Researcher: A leucine sits among the polar and charged residues of this site, on a response regulator transcription factor from Deinococcus soli. The binder is a 66-residue minibinder.

The target sequence is: MTTPTPCPACAARDVVRAAAQAKIAHLTPRQLDIARLIAQGKRNLQISLELDIGEKTVRNITAQIYAELNLNTRTELGRLVWEAE

The starting design is: LSSLLDAYLSDDPDGRTRLRILRNAVRSRLGLSDEEYRRRVREHGDEVIAILDSFSDEELIGFANQ

Here is the predicted structure of the unmutated complex.
Amino acid sequence: MTTPTPCPACAARDVVRAAAQAKIAHLTPRQLDIARLIAQGKRNLQISLELDIGEKTVRNITAQIYAELNLNTRTELGRLVWEAE
Amino acid sequence: LSSLLDAYLSDDPDGRTRLRILRNAVRSRLGLSDEEYRRRVREHGDEVIAILDSFSDEELIGFANQ
Repeated sequence: MTTPTPCPACAARDVVRAAAQAKIAHLTPRQLDIARLIAQGKRNLQISLELDIGEKTVRNITAQIYAELNLNTRTELGRLVWEAE
Repeated sequence: LSSLLDAYLSDDPDGRTRLRILRNAVRSRLGLSDEEYRRRVREHGDEVIAILDSFSDEELIGFANQ
């Protein structure tokens, strides 16, 4: 008799999600809001209009996000955000 | 978007004045309340940006004086 265990693919996805969540845990709420909008494919002007903050502020916070997460590309950021969710 | 507006607003370090002008222009063109504007940006942001691109520099500067 064996106890139920998660399927291997489910367990692997849980590990990936937990790692991604740990990486974004240090982002401020504003940084996370912007990271999520970037992951949705929204550009700086749209993010600026949506959050009612200046475009320069969006660019600055975006740079902080990339530095904090040690990322270089929008594709990397989008993947990380998707994996955490 | 308007480079003449950016020159007109040379002392706008946070871009807050520029945002107000752009919001007022879109709201005026479409007849939107503030809540309707926020929803339109959130749900149809590409269309809002296209509308902004349709304004002439003179039109945007006109909203700067309001």

How do they meet?

Modeller: All structures and outcomes here are computed, so read every effect on binding as a prediction, not a measurement. That leucine is target L49. From binder helix 2, R16 and R23 form salt bridges with target D52, R18 pairs with target E55, and L19 rests against target S48, D52 and I53. From helix 3, V41 covers target L49 and E50, while R42 meets target E50 and makes a backbone hydrogen bond to target K42. From helix 4, I49 lies against target L45 and Q46.

Researcher: The first step is G45A, in binder helix 4. What happens?

Modeller: Predicted binding is reduced. Glycine only grazes target Q46, whereas alanine presses against it, and binder R42 loses its backbone bond to target K42. Even a methyl group may be enough to shift the neighbouring contacts.

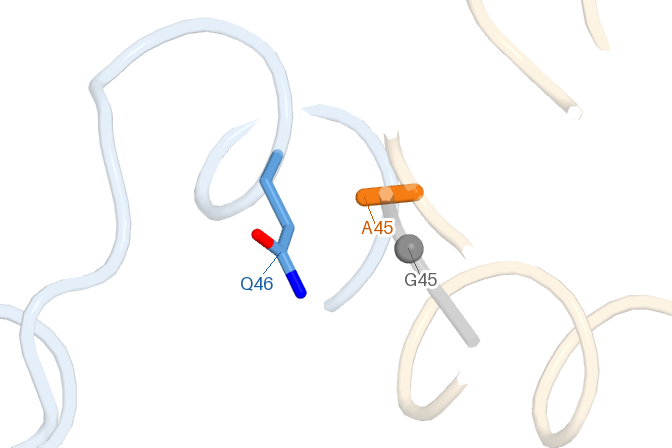
Binder edit G45A beside target Q46, with the old side chain gray, the new one orange and target residues blue. These views use one predicted model apiece and draw its polar contacts as dashes; the text goes by what most predictions agree on, which may be fewer bonds.

Researcher: And D46E, one position along?

Modeller: This is a predicted gain, and it becomes the best design so far. Aspartate merely brushes target Q46, but glutamate forms a salt bridge with target R43, probably thanks to its extra methylene. Binder L22 also meets target L49, and binder V41 gains a backbone hydrogen bond to target Q46.

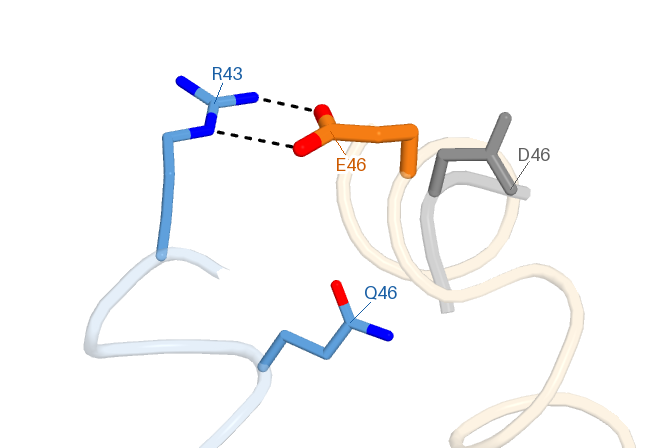
Binder edit D46E with target R43 and Q46.

Researcher: What does G45A do with that glutamate in place?

Modeller: It is strongly disfavored by the calculation. Alanine again leans on target Q46, while binder V41 and R42 lose their backbone bonds and binder L22 leaves target L49. A salt bridge gained between binder R23 and target D52 does not compensate.

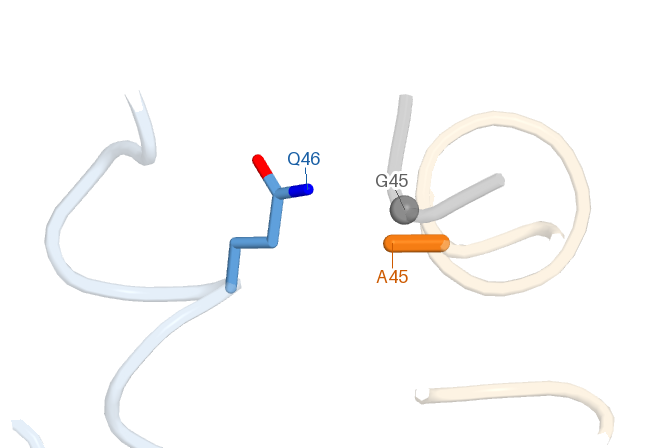
Binder edit G45A next to target Q46.

Researcher: How about I49H, also in binder helix 4?

Modeller: Predicted affinity decreases sharply. Isoleucine touches target L45 and Q46, but histidine keeps only L45, and binder V41 loses its backbone bond. A flat, polar ring seems a poor substitute for a branched hydrocarbon here.

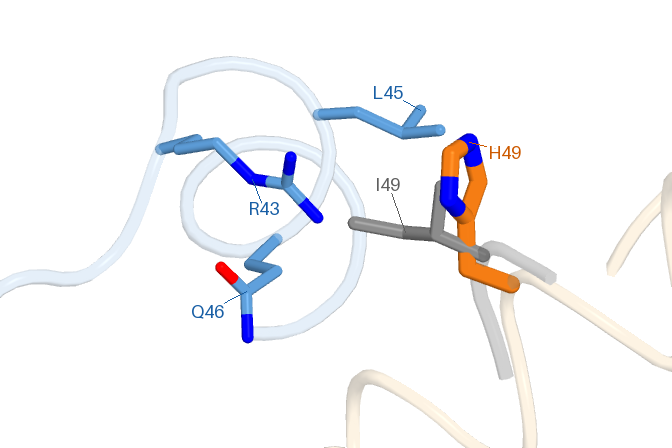
Binder edit I49H with target R43, L45 and Q46.

Researcher: What follows from reversing a binder charge with E46K?

Modeller: A predicted loss, so glutamate stays. The salt bridge with target R43 disappears, and lysine only skims target Q46. Its positive charge is presumably unwelcome near the arginine.

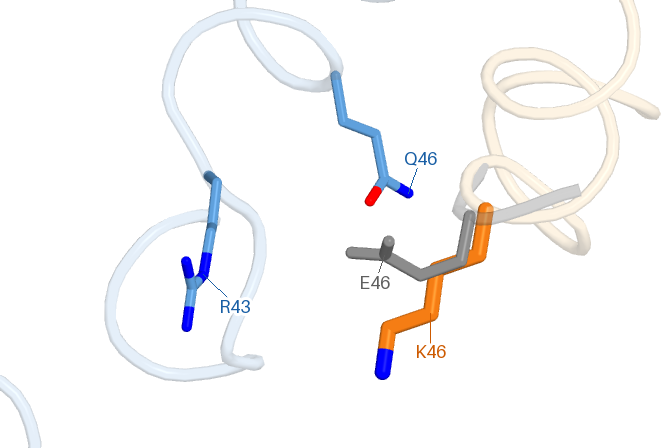
Binder edit E46K near target R43 and Q46.

Researcher: And L52I, further along binder helix 4?

Modeller: Predicted binding is essentially unchanged, and the edit is not kept. Isoleucine sits more closely against target L49 than leucine does, but binder L22 loses its contact with that residue. The two effects may cancel.

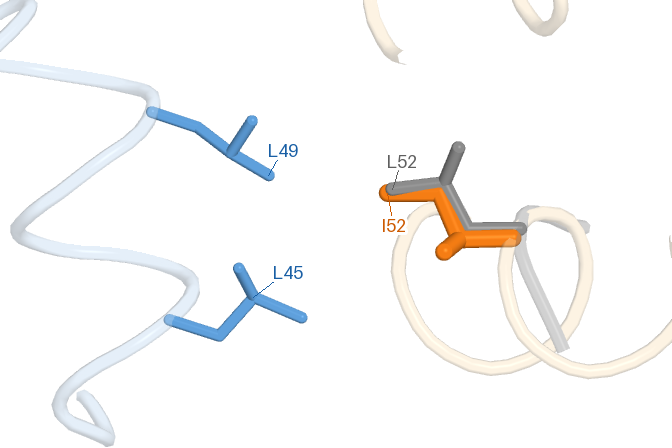
Binder edit L52I with target L45 and L49.

Researcher: What about L52F at the same position?

Modeller: That brings a large predicted loss. The ring reaches both target L45 and L49, and binder D14 gains hydrogen bonds to target T57. However, binder L19 comes away from target D52 and I53, and binder V41 loses its backbone bond. The added bulk appears to reseat the binder at the expense of more useful contacts.

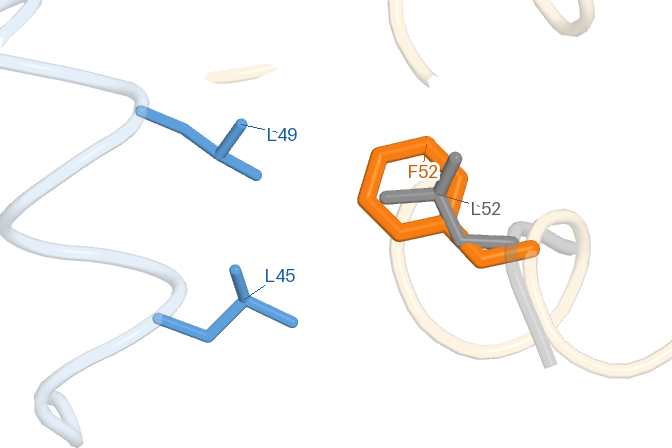
Binder edit L52F with target L45 and L49.

Researcher: In binder helix 2, how does L19Q fare?

Modeller: Predicted binding is greatly reduced. Glutamine still touches target S48 and I53, adding hydrogen bonds to S48 and the I53 backbone. But it gives up leucine's contact with target D52, and binder R16 loses its salt bridge there. The new bonds may not repay the cost of taking a flexible amide out of water.

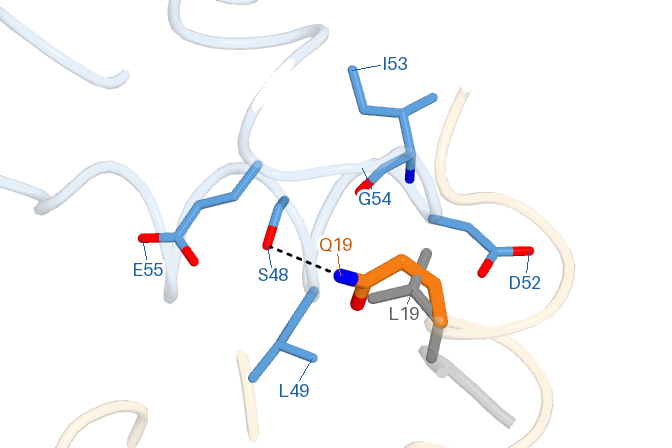
Binder edit L19Q with target S48, L49 and D52 through E55.

Researcher: What does G45S do in binder helix 4?

Modeller: The calculation disfavors it. Serine hydrogen-bonds to target Q46, which glycine scarcely reaches, yet binder V41 and R42 both lose their backbone bonds. Together with alanine, this suggests there is little room for a side chain.

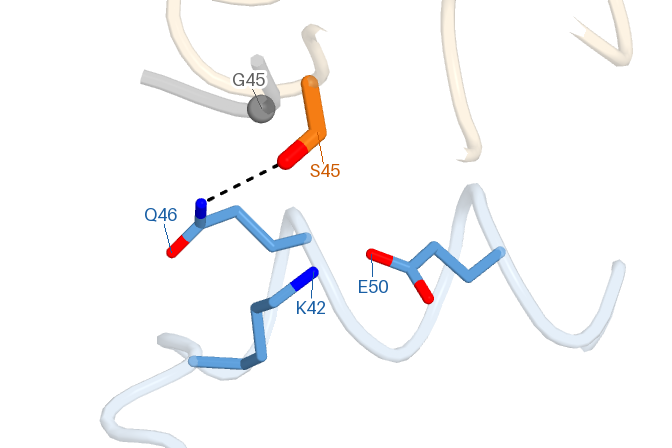
Binder edit G45S with target K42, Q46 and E50.

Researcher: And L19E, in binder helix 2?

Modeller: Predicted affinity decreases steeply. No reliable bound arrangement emerges, so there are no new contacts to read. Plausibly, replacing leucine with a carboxylate beside target D52 brings like charges together.

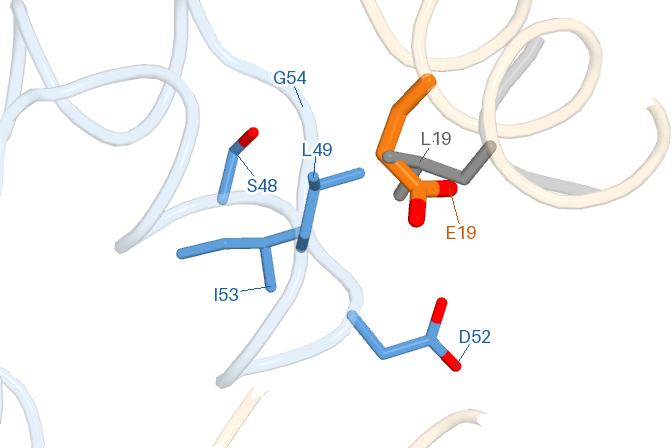
Binder edit L19E with target S48, L49, D52, I53 and G54.

Researcher: What comes of R16W, a turn earlier in that helix?

Modeller: A large predicted loss. Arginine makes a salt bridge with target D52 and a hydrogen bond to its backbone, whereas tryptophan simply lies against it. Binder V41 and R42 also lose their backbone bonds, which hints at a disturbance across the interface.

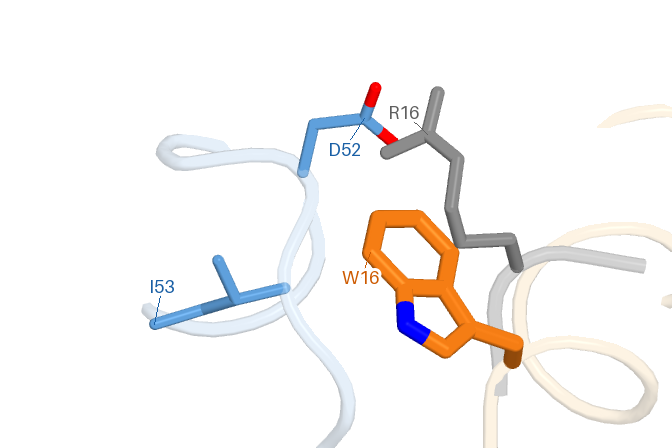
Binder edit R16W beside target D52 and I53.

Researcher: And R16I?

Modeller: Predicted binding is improved, making this the best design so far. Isoleucine gives up both of arginine's bonds and only lightly touches target D52 and G54, while binder L22 leaves target L49. These contacts do not explain the gain. It does suggest that tryptophan's problem is bulk or shape more than the missing charge.

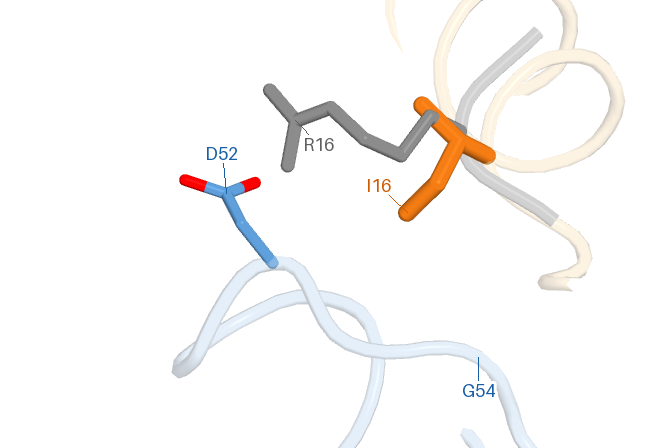
Binder edit R16I beside target D52 and G54.

Researcher: How does L19E behave in this updated binder?

Modeller: It is again strongly disfavored by the calculation. Leucine here contacts target S48, L49, D52 and I53, while the glutamate variant cannot be placed with confidence. A negative charge still seems ill suited to this partly nonpolar, partly acidic patch.

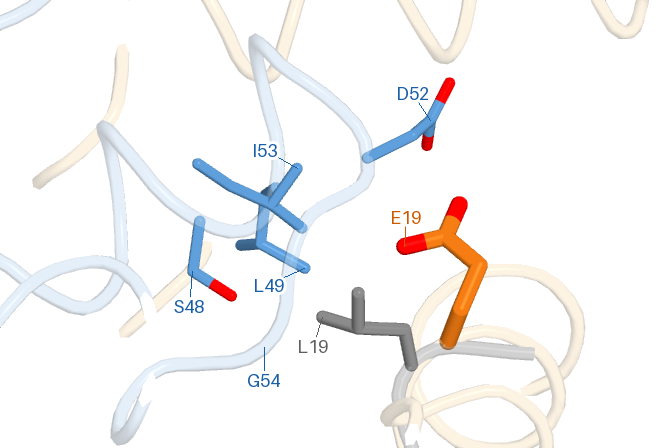
Binder edit L19E, laid onto the earlier design's pose, with target S48, L49, D52, I53 and G54.

Researcher: What about V48K, in binder helix 4?

Modeller: Predicted binding is sharply reduced. Valine has only marginal contact with target L49, and the lysine variant yields no dependable complex, leaving the cause uncertain. A long, charged side chain might crowd the interface or upset the binder's own packing.

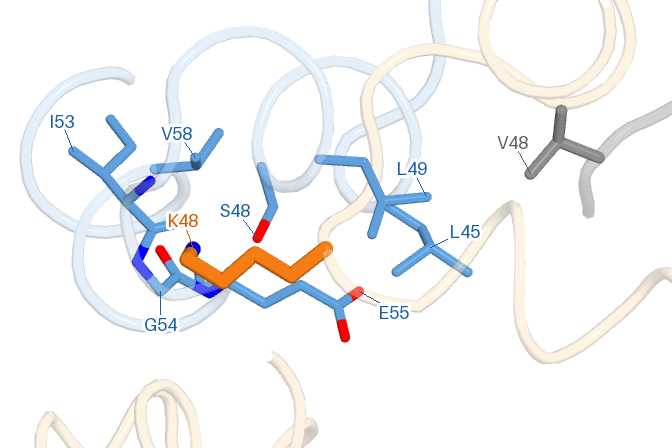
Binder edit V48K, overlaid on the earlier design's pose, with target residues including L45, S48, L49 and I53.

Researcher: And R23I, in binder helix 2?

Modeller: The predicted loss is large. Arginine hardly touches target D52 in the best design so far, though it forms a salt bridge there in several related designs. With isoleucine, the binder's placement is uncertain. The positive charge may matter more than one structure shows.

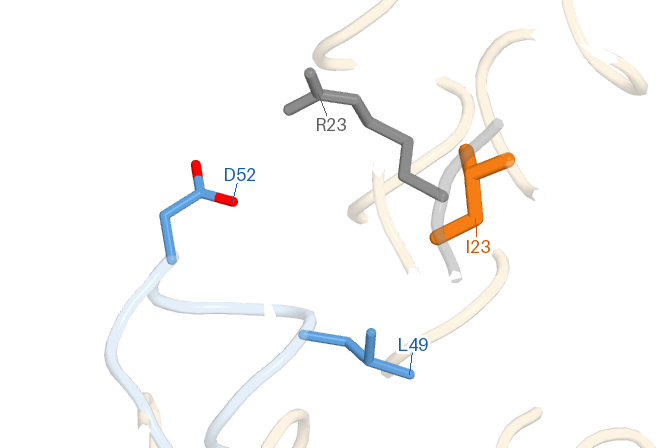
Binder edit R23I, superimposed on the earlier design's pose, with target L49 and D52.

Researcher: What does L19T do in the same helix?

Modeller: Predicted affinity increases, and the edit is carried forward. Threonine drops leucine's packing against target S48 and D52, keeps L49 and I53, and hydrogen-bonds to the I53 backbone. Binder I16 now settles against target D52 and I53, and binder R20 gains a salt bridge with D52. Glutamine bonds to that backbone too, so the advantage probably lies in doing so with a compact side chain, although the two steps also differ at binder position 16.

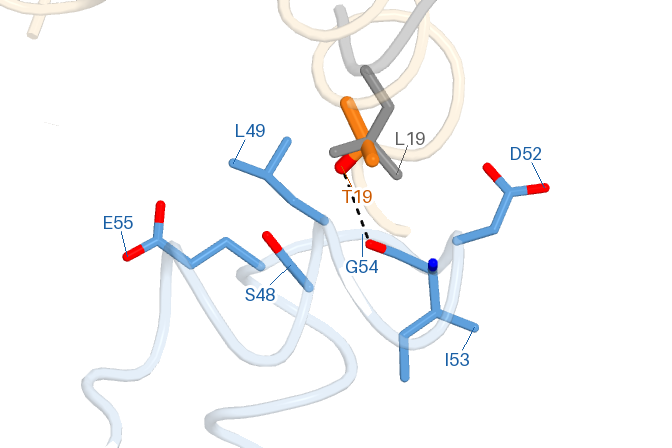
Binder edit L19T with target S48, L49 and D52 through E55.

Researcher: How does V41D fare, in binder helix 3?

Modeller: The calculation disfavors it heavily, so valine stays. Valine covers target L49 and E50 and makes a backbone bond to target Q46, while aspartate offers just a hydrogen bond to the E50 backbone. Binder E46 also loses its salt bridge with target R43. A carboxylate likely suits neither the target's leucine nor its glutamate.

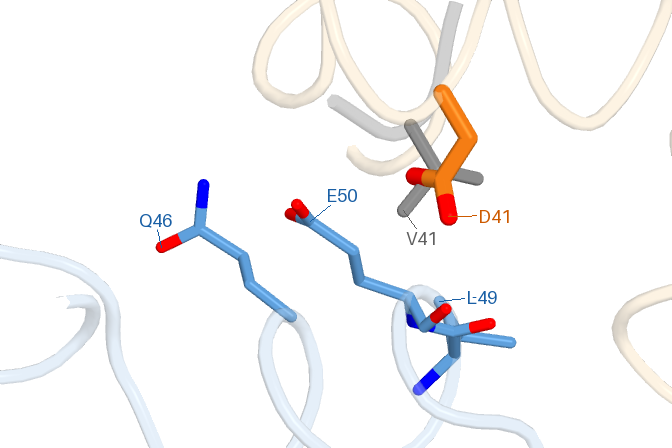
Binder edit V41D with target Q46, L49 and E50.

Researcher: Which design is best overall?

Modeller: The one carrying D46E, R16I and L19T. Its predicted binding is greatly improved over the start, and its interface is modelled with confidence.

Its sequence is: LSSLLDAYLSDDPDGITRTRILRNAVRSRLGLSDEEYRRRVREHGEEVIAILDSFSDEELIGFANQ

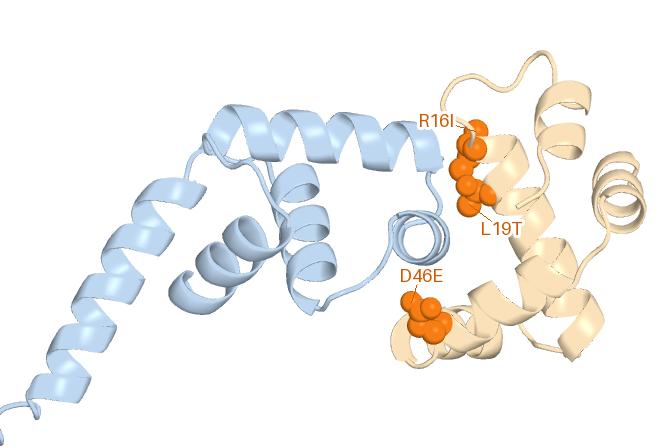
The whole final complex, with the target pale blue, the binder pale orange and the side chains that differ from the start as orange spheres.

Researcher: So what does this target want from a binder?

Modeller: Along the target helix bearing L45 and L49, the predictions favor branched nonpolar side chains, binder V41 and I49, with a glutamate at binder position 46 to reach target R43. At the target's D52 and I53 loop, they favor isoleucine at binder position 16 and a compact hydrogen-bonding threonine at 19. Arginines surround these, with binder R20 and R23 pairing with target D52 and binder R18 with target E55, though only R23 is probed by an edit.

On the binder, the predictions favor keeping glycine at 45 and valine at 48. They weigh against large aromatic rings at 16 and 52, histidine at 49, glutamine at 19, negative charge at 19 or 41, and positive charge at 46. An extra local contact is often no predicted gain when it displaces others, especially the backbone hydrogen bonds of binder V41 and R42.